# Redesigning a Nanobody Against Terminase, One Mutation at a Time

The target is terminase from Pseudomonadota, shown here as a sequence that may be only one domain of the protein.

Target, terminase: MHLTKADLVAVERELCKRSLAHFARRAWHVLEPAAELKWGWALDAICLHLEAVTDGRITRLLMTVPPGSMKSLLTGVIWPAWEWGPRNMPEMRFVGTAHEEQLAIRDSRRCRDLIKSDWYQSLWPIELLSDLDGKREFGNTRKGVRQARSFTSMNVGRHTQNGLALCASVHPDAV

Binder, the starting nanobody, numbered sequentially along the chain: QVQLVESGGGLVQPGRSLRLSCAASGYDIRYDLIAWYRQAPGKQRELVASITSEGLTLYADSVKGRFTISRDNGKNTVYLQMNSLKPEDTAVYYCNVFLRDYWGQGTQVTVSS

Predicted complex (target, then binder):
């Protein structure tokens, strides 16, 4: 058997599919190439909870995370990109919010930039709509949308056919 | 500036061992898949072995059971232990950071009587 680059691509796709944490560690170097990644048990726990939301085992998730933290990057940037690509859920719709509009736009821009990166596209070629490809909102050709909005608190929502899942908020929603 | 530096190559007799090192600078390889390739004169470069950040390894059939890839994240370094070397293992060996497509300059391995 002749081992090829395509075999390595298949391995990376599968590892990212199985683990948000694996994808996040790879994505970190795209998003923050000069910054040291400090990974600990809290990030593993956040990834497991976000995976549970993706898998439908949790329908409402509340986490309190500081703005600009790795935890915030996980929920607002990395997790939506992970669902579209590695999990092959390009139809998922996300709303990211922040206290100030500029913070919400920053996370939306970073998510878009991650998806557009050569690394991400080499593994999951997601096509973004040319008429919905901005920093406040962008969409893909398979019905997915990522929106930035301002609220009095930071959170990230995930629209499914059955409702909105919130994953990064200081404010609990009514059940 | 990213650099990958291979070392540990040389001239050895068949059946002997060598250990290659790939030291990275300017880039933290802890969370990346690292691969070893080799290229013999007049041949296409071929993938020899790879190791993921989780320690999962893959080997070409021609080296399986004889070569072992490993990593030392504390030294930002990946190793290729080459045992029971054969003349057909003669090549320039390169390390590669997968998907970011960083390459080293290569180290020559020559296996000859």
């Amino acid at each position: 058997m002749h081992l090829t680059k395509a075999d390595l691509v298949a391995v990376e796709r599968e590892l990212c599919k199985r683990s948000l944490a694996h994808f996040a560690r790879r994505a970190w170097h795209v998003l923050e190439p000069a910054a040291e990644l400090k990974w600990g048990w809290a990030l593993d726990a956040i990834c497991l909870h976000l995976e549970a939301v993706t898998d439908g085992r949790i329908t409402r998730l509340l986490m309190t995370v500081p703005p600009g933290s790795m935890k915030s990057l996980l929920t607002g940037v990395i997790w939506p990109a992970w669902e579209w690509g590695p999990r092959n859920m390009p139809e998922m719709r996300f709303v990211g919010t922040a206290h100030e509009e500029q913070l919400a736009i920053r996370d939306s821009r970073r998510c878009r930039d991650l998806i557009k990166s050569d690394w991400y596209q080499s593994l999951w070629p997601i096509e973004l709509l040319s008429d919905l490809d901005g920093k406040r909102e962008f969409g893909n050709t398979r019905k997915g949308v990522r929106q930035a909005r301002s609220f009095t608190s930071m959170n990230v929502g995930r629209h499914t056919q059955n409702g909105l899942a919130l994953c990064a908020s200081v404010h609990p929603d009514a059940v | 500036q990213v650099q990958l530096v291979e070392s540990g190559g040389g001239l050895v007799q068949p059946g002997r061992s060598l250990r290659l090192s790939c030291a990275a600078s300017g880039y933290d390889i802890r969370y990346d898949l690292i691969a070893w390739y080799r290229q013999a004169p007049g041949k296409q470069r071929e993938l020899v072995a790879s190791i993921t950040s989780e320690g999962l390894t893959l080997y070409a059939d021609s080296v399986k059971g004889r070569f072992t890839i490993s990593r030392d994240n504390g030294k930002n370094t990946v190793y290729l232990q080459m045992n029971s070397l054969k003349p057909e293992d003669t090549a320039v060996y390169y390390c590669n950071v997968f998907l970011r497509d960083y390459w080293g300059q290569g180290t020559q391995v020559t296996v000859s009587s």

Every structure and every change in binding described here comes from computation; none of it has been measured.

## Trial 1: F98P

The starting design is the first incumbent. Its Phe98 sits in CDR3, where the aromatic ring packs against the target's Lys5, Leu8, Val9 and Glu12. The mutation puts proline there.

With F98P introduced, the predicted verdict for binding is impairment, and the starting design remains the incumbent. The model does not settle on a trustworthy placement for Pro98, so its contacts cannot be read. A likely reason is that proline, small and without an aromatic ring, cannot cover the surface that phenylalanine covers.

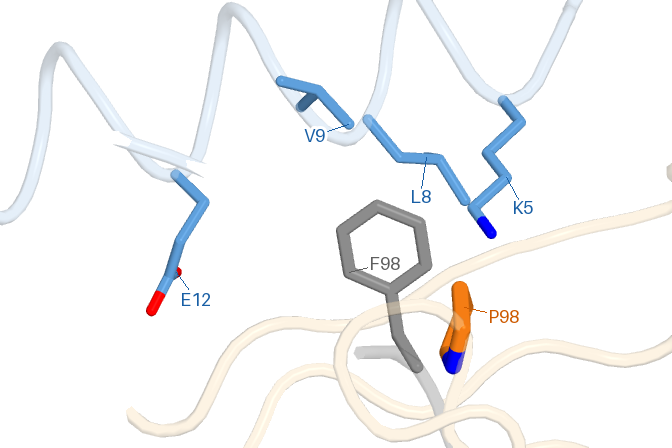
Close-up of F98P, with the old side chain in gray, the new one in orange, and the target's Lys5, Leu8, Val9 and Glu12 in blue. Dashes in these pictures mark polar contacts in a single prediction; the discussion ignores those that don't recur across predictions.

## Trial 2: Y31K

Tyr31 lies in CDR1. Its side chain packs on the target's Arg25 and Leu37, while its backbone hydrogen-bonds to Arg26. The mutation replaces the tyrosine with lysine.

As long as Y31K is included, the binder is predicted to underperform the incumbent by a wide margin, so the mutation is dropped. The modelled position of Lys31 is too uncertain to interpret in detail. Charge offers a plausible explanation: lysine gives up the aromatic ring and brings a positive charge into a neighborhood that already holds two target arginines.

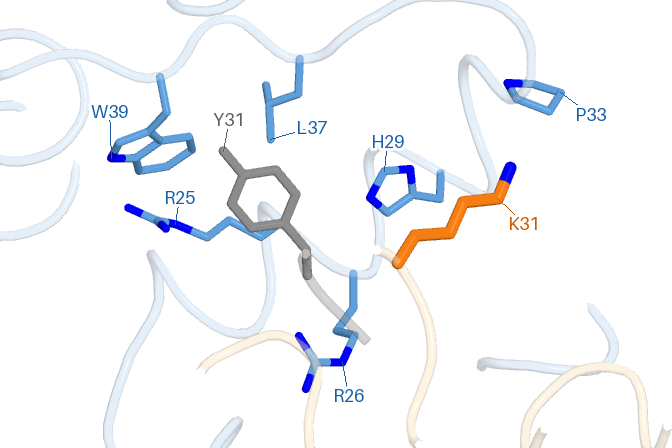
Close-up of Y31K with the target's Arg25, Arg26, His29, Pro33, Leu37 and Trp39.

## Trial 3: Y31V

The same CDR1 position is tested again on the unchanged incumbent. Tyr31 still packs on the target's Arg25 and Leu37 and makes its backbone hydrogen bond to Arg26. This time the replacement is valine, which is hydrophobic and uncharged but much smaller.

Looking at Y31V, the predicted binding verdict is strongly unfavorable, and the incumbent stands. Again the model gives no placement reliable enough to yield contacts. Since valine carries no charge, repulsion cannot be the whole story at this position; the loss of tyrosine's large aromatic ring would fit both results.

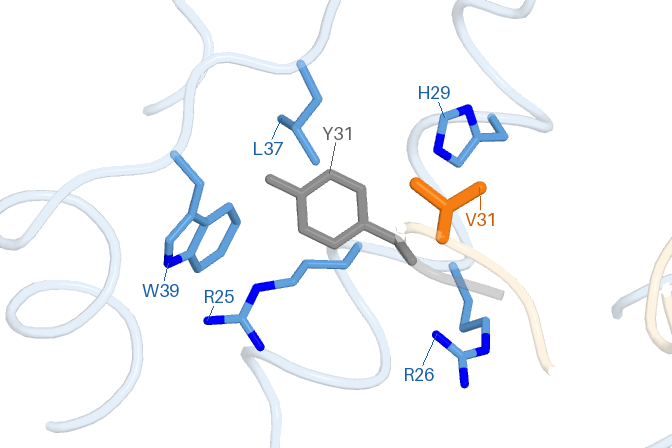
Close-up of Y31V, laid onto the earlier design's pose, with the target's Arg25, Arg26, His29, Leu37 and Trp39.

## Trial 4: I34M

Ile34 is also in CDR1, but it has no steady contact with the target. The mutation to methionine therefore exchanges one hydrophobic side chain for another, longer and more flexible, away from the direct interface.

Predicted binding to the target after I34M is improved, tentatively, and the mutation is carried forward into a new incumbent. Met34 itself still touches nothing on the target, but its neighbors shift. The binder's Asp32 gains a salt bridge with the target's Arg26, and the backbone of Phe98 gains a hydrogen bond to that same arginine. The binder's Arg100 also comes close to Arg26, a pairing of like charges. In exchange, Tyr31 loses its backbone hydrogen bond, and Leu33 and Phe98 lose their packing on Glu12. The effect is presumably indirect, with methionine adjusting how the neighboring loops sit.

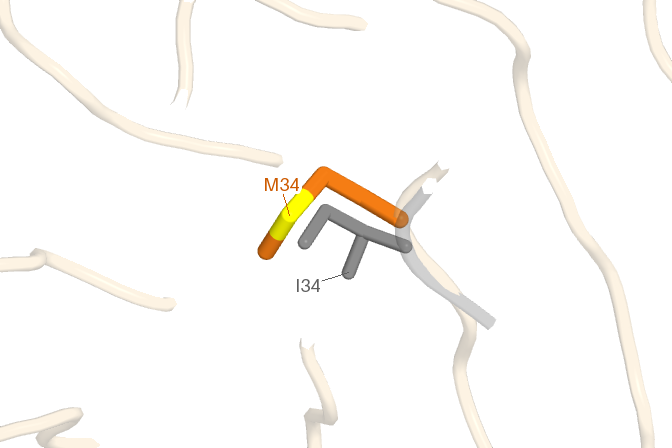
Close-up of I34M, where no target residue is close enough to be drawn.

## Trial 5: S50F

Ser50, in CDR2, is a small residue resting against the target's Leu8. The mutation installs phenylalanine, which is far larger and strongly hydrophobic.

For the S50F variant, binding to the target probably deteriorates, and the predicted drop is large. The I34M design remains the incumbent. Phe50 has no dependable modelled position, so there are no new contacts to weigh. A hydrophobic ring might seem a natural partner for a leucine, which makes size the likelier problem: the space that accepts serine may not accept phenylalanine.

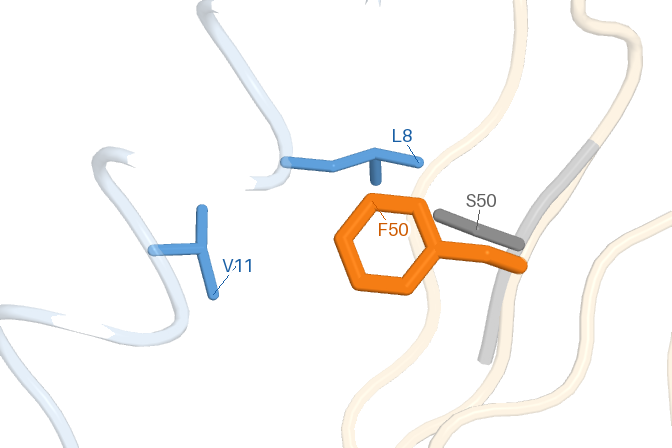
Close-up of S50F with the target's Leu8 and Val11.

## Trial 6: L58K

Leu58, toward the end of CDR2, packs on the target's Leu3. The mutation changes it to lysine, exchanging a purely hydrophobic side chain for a long one that ends in a positive charge.

If L58K is introduced, the predicted verdict for binding is improvement, and the mutation joins I34M in the new incumbent. Lys58 keeps the contact with the target's Leu3 and adds one with Val11. Elsewhere, the binder's Arg100 now packs on the target's His29. Lysine suits this spot plausibly because most of its length is hydrocarbon, which can lie against Leu3 and Val11 even though its tip is charged.

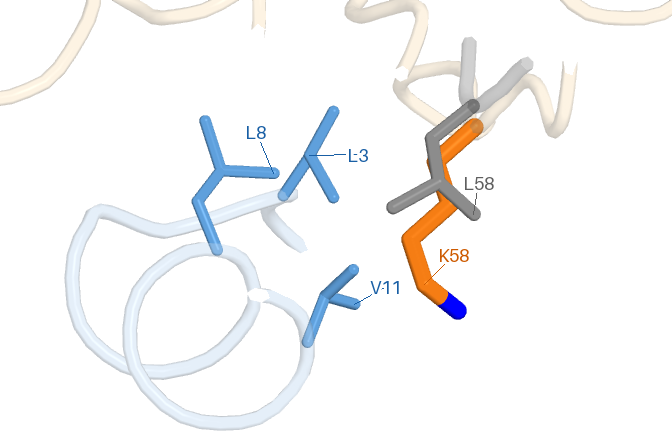
Close-up of L58K with the target's Leu3, Leu8 and Val11.

## Trial 7: D32Q

In the incumbent, the binder's Asp32 in CDR1 forms a salt bridge with the target's Arg26. The mutation to glutamine keeps a polar side chain but removes the negative charge.

As long as D32Q is included, the binder is predicted to underperform the incumbent, so aspartate stays. Gln32 hydrogen-bonds to the target's His29 instead. Other contacts appear: the binder's Arg30 forms a salt bridge with Glu36, and both the Tyr31 backbone and Ser53 hydrogen-bond to Arg26. The Phe98 backbone hydrogen bond to Arg26 disappears, as does the close approach of Arg100 to Arg26. The gains do not seem to repay the loss of a negative charge facing Arg26.

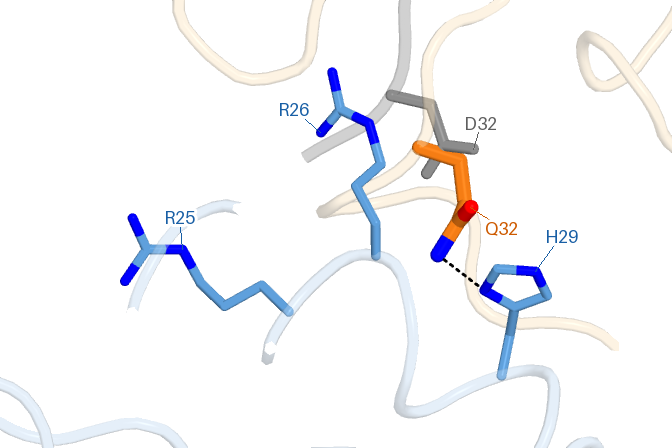
Close-up of D32Q with the target's Arg25, Arg26 and His29.

## Trial 8: L33D

Leu33, the next residue along CDR1, packs on the target's Val11 in the incumbent. The mutation to aspartate replaces a hydrophobic side chain with a negatively charged one.

Looking at L33D, the predicted binding verdict is strongly unfavorable, and the incumbent is unchanged. Asp33 does form a salt bridge with the target's Arg26, but Asp32 loses its own, and the new charge lies close to the target's Glu12. The Tyr31 backbone bonds to Arg26 and Leu99 gains packing on Val9 and Glu12, while Leu47 loses Thr4 and Ser50 loses Leu8. The likely trouble is the placement of a negative charge beside another one, where a hydrophobic contact used to be.

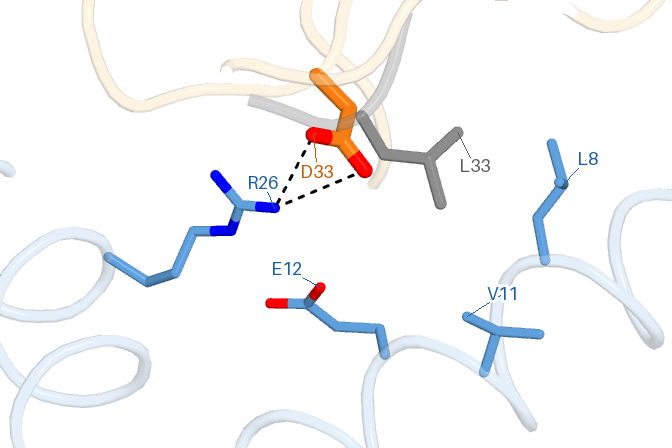
Close-up of L33D with the target's Leu8, Val11, Glu12 and Arg26.

## Trial 9: Y31N

Tyr31 in the current incumbent packs on the target's Arg25 and Leu37, without the backbone hydrogen bond it had at the start. The mutation to asparagine offers a smaller, polar, uncharged side chain.

Predicted binding to the target after Y31N is reduced, tentatively, and tyrosine is kept. Asn31 still packs on Arg25 but no longer reaches Leu37. This fits the idea that the position relies on a large aromatic surface, which asparagine lacks.

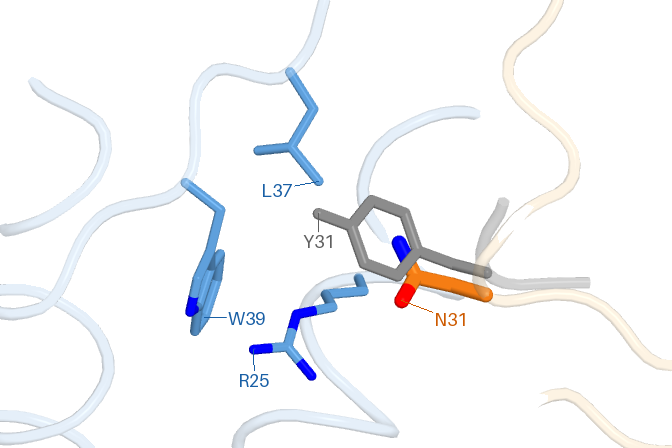
Close-up of Y31N with the target's Arg25, Leu37 and Trp39.

## Trial 10: R100S

The binder's Arg100, in CDR3, uses its side chain to hydrogen-bond to the backbone of the target's Arg26, and it packs on His29. It also sits near Arg26's own positive charge. The mutation to serine removes both the length and the charge.

For the R100S variant, binding to the target probably deteriorates, with a large predicted loss, and the incumbent holds. Ser100 makes no steady contact with the target, and the Phe98 backbone hydrogen bond to Arg26 is lost too. Serine is probably just too short to replace what arginine does here.

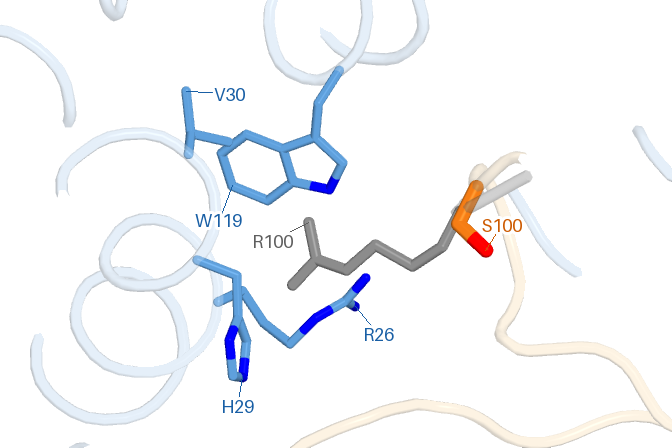
Close-up of R100S with the target's Arg26, His29, Val30 and Trp119.

## Trial 11: D32T

Asp32 is tested again, still holding its salt bridge with the target's Arg26. Threonine is the replacement: polar, neutral and compact.

If D32T is introduced, the predicted verdict for binding is severe impairment, and aspartate remains. The model cannot place Thr32 with any assurance, so no contacts can be compared. As with glutamine, the missing negative charge is the most economical explanation.

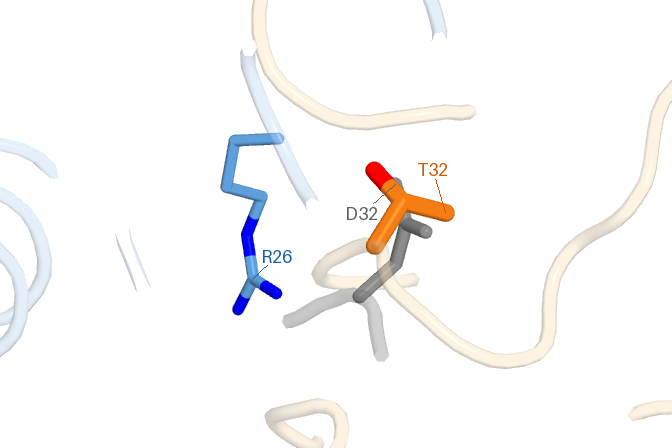
Close-up of D32T with the target's Arg26.

## Trial 12: L33N

Leu33 still packs on the target's Val11. The mutation to asparagine makes the position polar without adding a charge.

As long as L33N is included, the binder is predicted to underperform the incumbent, so leucine stays. Asn33 hydrogen-bonds to the target's Glu12 and Arg26, and the Tyr31 backbone and Ser53 also bond to Arg26. Against that, Asp32 loses its salt bridge with Arg26, the Phe98 backbone loses its hydrogen bond there, and Arg100 moves away from Arg26. The binder's Asp28 also ends up near the target's Glu36, a pair of like charges. The new hydrogen bonds probably fail to make up for the lost salt bridge and hydrophobic packing.

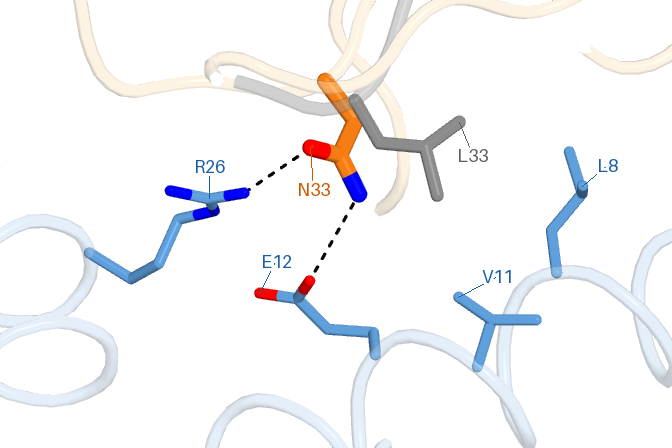
Close-up of L33N with the target's Leu8, Val11, Glu12 and Arg26.

## Trial 13: R100K

Arg100 again hydrogen-bonds to the backbone of the target's Arg26 and packs on His29. Lysine, the replacement, preserves the positive charge but has a differently shaped end group.

Looking at R100K, the predicted binding verdict is unfavorable, and arginine is retained. Lys100 keeps the hydrogen bond to the Arg26 backbone, but packs on the target's Trp119 rather than His29. Positive charge alone therefore seems insufficient; arginine's broader, flatter end group may suit the site better.

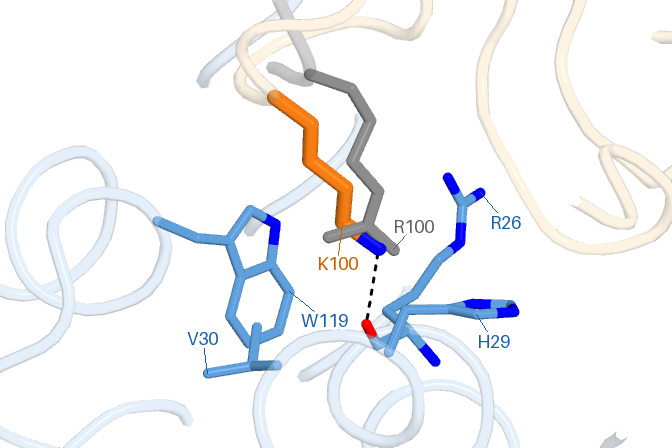
Close-up of R100K with the target's Arg26, His29, Val30 and Trp119.

## Trial 14: D32E

Asp32 and its salt bridge with the target's Arg26 come up once more. Glutamate has the same negative charge on a slightly longer side chain.

Predicted binding to the target after D32E is improved, tentatively, and the mutation is carried forward alongside I34M and L58K. Glu32 makes the same salt bridge with Arg26, so the contacts do not show where the gain comes from. The extra length may simply let the acid reach its partner more easily.

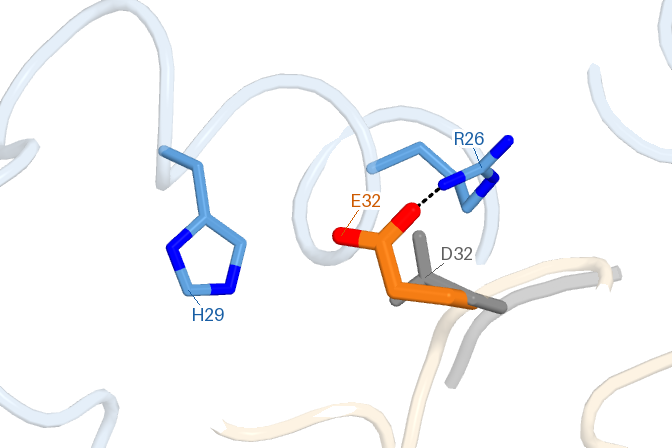
Close-up of D32E with the target's Arg26 and His29.

## Trial 15: L33I

In the new incumbent, Leu33 makes only marginal contact with the target's Leu8 and Arg26. Isoleucine is equally hydrophobic but branches closer to the backbone.

For the L33I variant, binding to the target probably deteriorates, and leucine is kept. Ile33 packs on the target's Glu12, so a contact is gained while the prediction worsens. The contacts do not explain this; a difference in side-chain shape is one possibility.

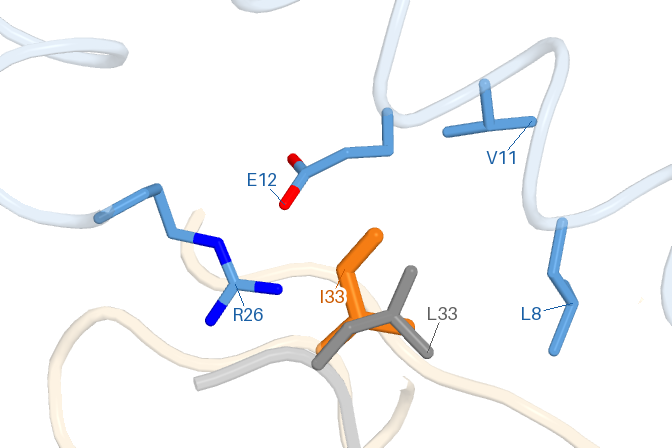
Close-up of L33I with the target's Leu8, Val11, Glu12 and Arg26.

## The final design

The best design overall is the incumbent from trial 14, which carries I34M, L58K and D32E. Its predicted binding is far better than that of the starting design, though confidence in the modelled interface is only moderate.

Final binder: QVQLVESGGGLVQPGRSLRLSCAASGYDIRYELMAWYRQAPGKQRELVASITSEGLTKYADSVKGRFTISRDNGKNTVYLQMNSLKPEDTAVYYCNVFLRDYWGQGTQVTVSS

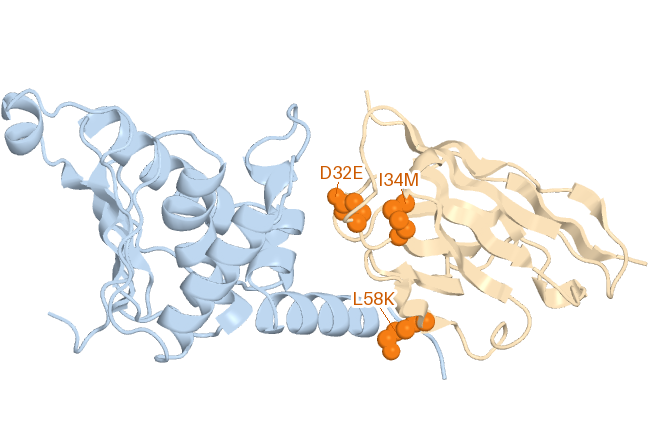
The whole final complex, with the target in pale blue, the binder in pale orange, and the side chains that differ from the start as orange spheres.

## What this target wants from a binder

The predictions favor a binder that answers the target's Arg26 with a negative charge from position 32. Both acids tried there hold the salt bridge, with glutamate preferred, while the neutral glutamine and threonine fare worse. Position 100 favors arginine, which bonds to the Arg26 backbone; lysine keeps that bond yet still falls short, and serine loses it.

Position 31 favors tyrosine against the target's Arg25 and Leu37, since lysine, valine and asparagine all do worse. Position 98 appears to want phenylalanine over Lys5, Leu8 and Val9, although proline is the only alternative tested. Position 33 favors leucine: aspartate, asparagine and isoleucine all lose ground, so hydrophobicity alone is not enough.

In CDR2, position 50 seems to need a small residue beside Leu8, judging from one bulky replacement, and position 58 favors lysine's long chain along Leu3 and Val11. Methionine at position 34 helps without touching the target, a reminder that residues behind an interface can matter. Leu47, Leu99 and Asp61 also make contacts in the final model, but no mutation tests them.

What the predictions advise against is removing the acid at position 32, placing one near the target's Glu12, trimming the large side chains at positions 31 and 100, and crowding position 50. They also caution against counting contacts: several variants gain new ones and are still predicted to bind less well.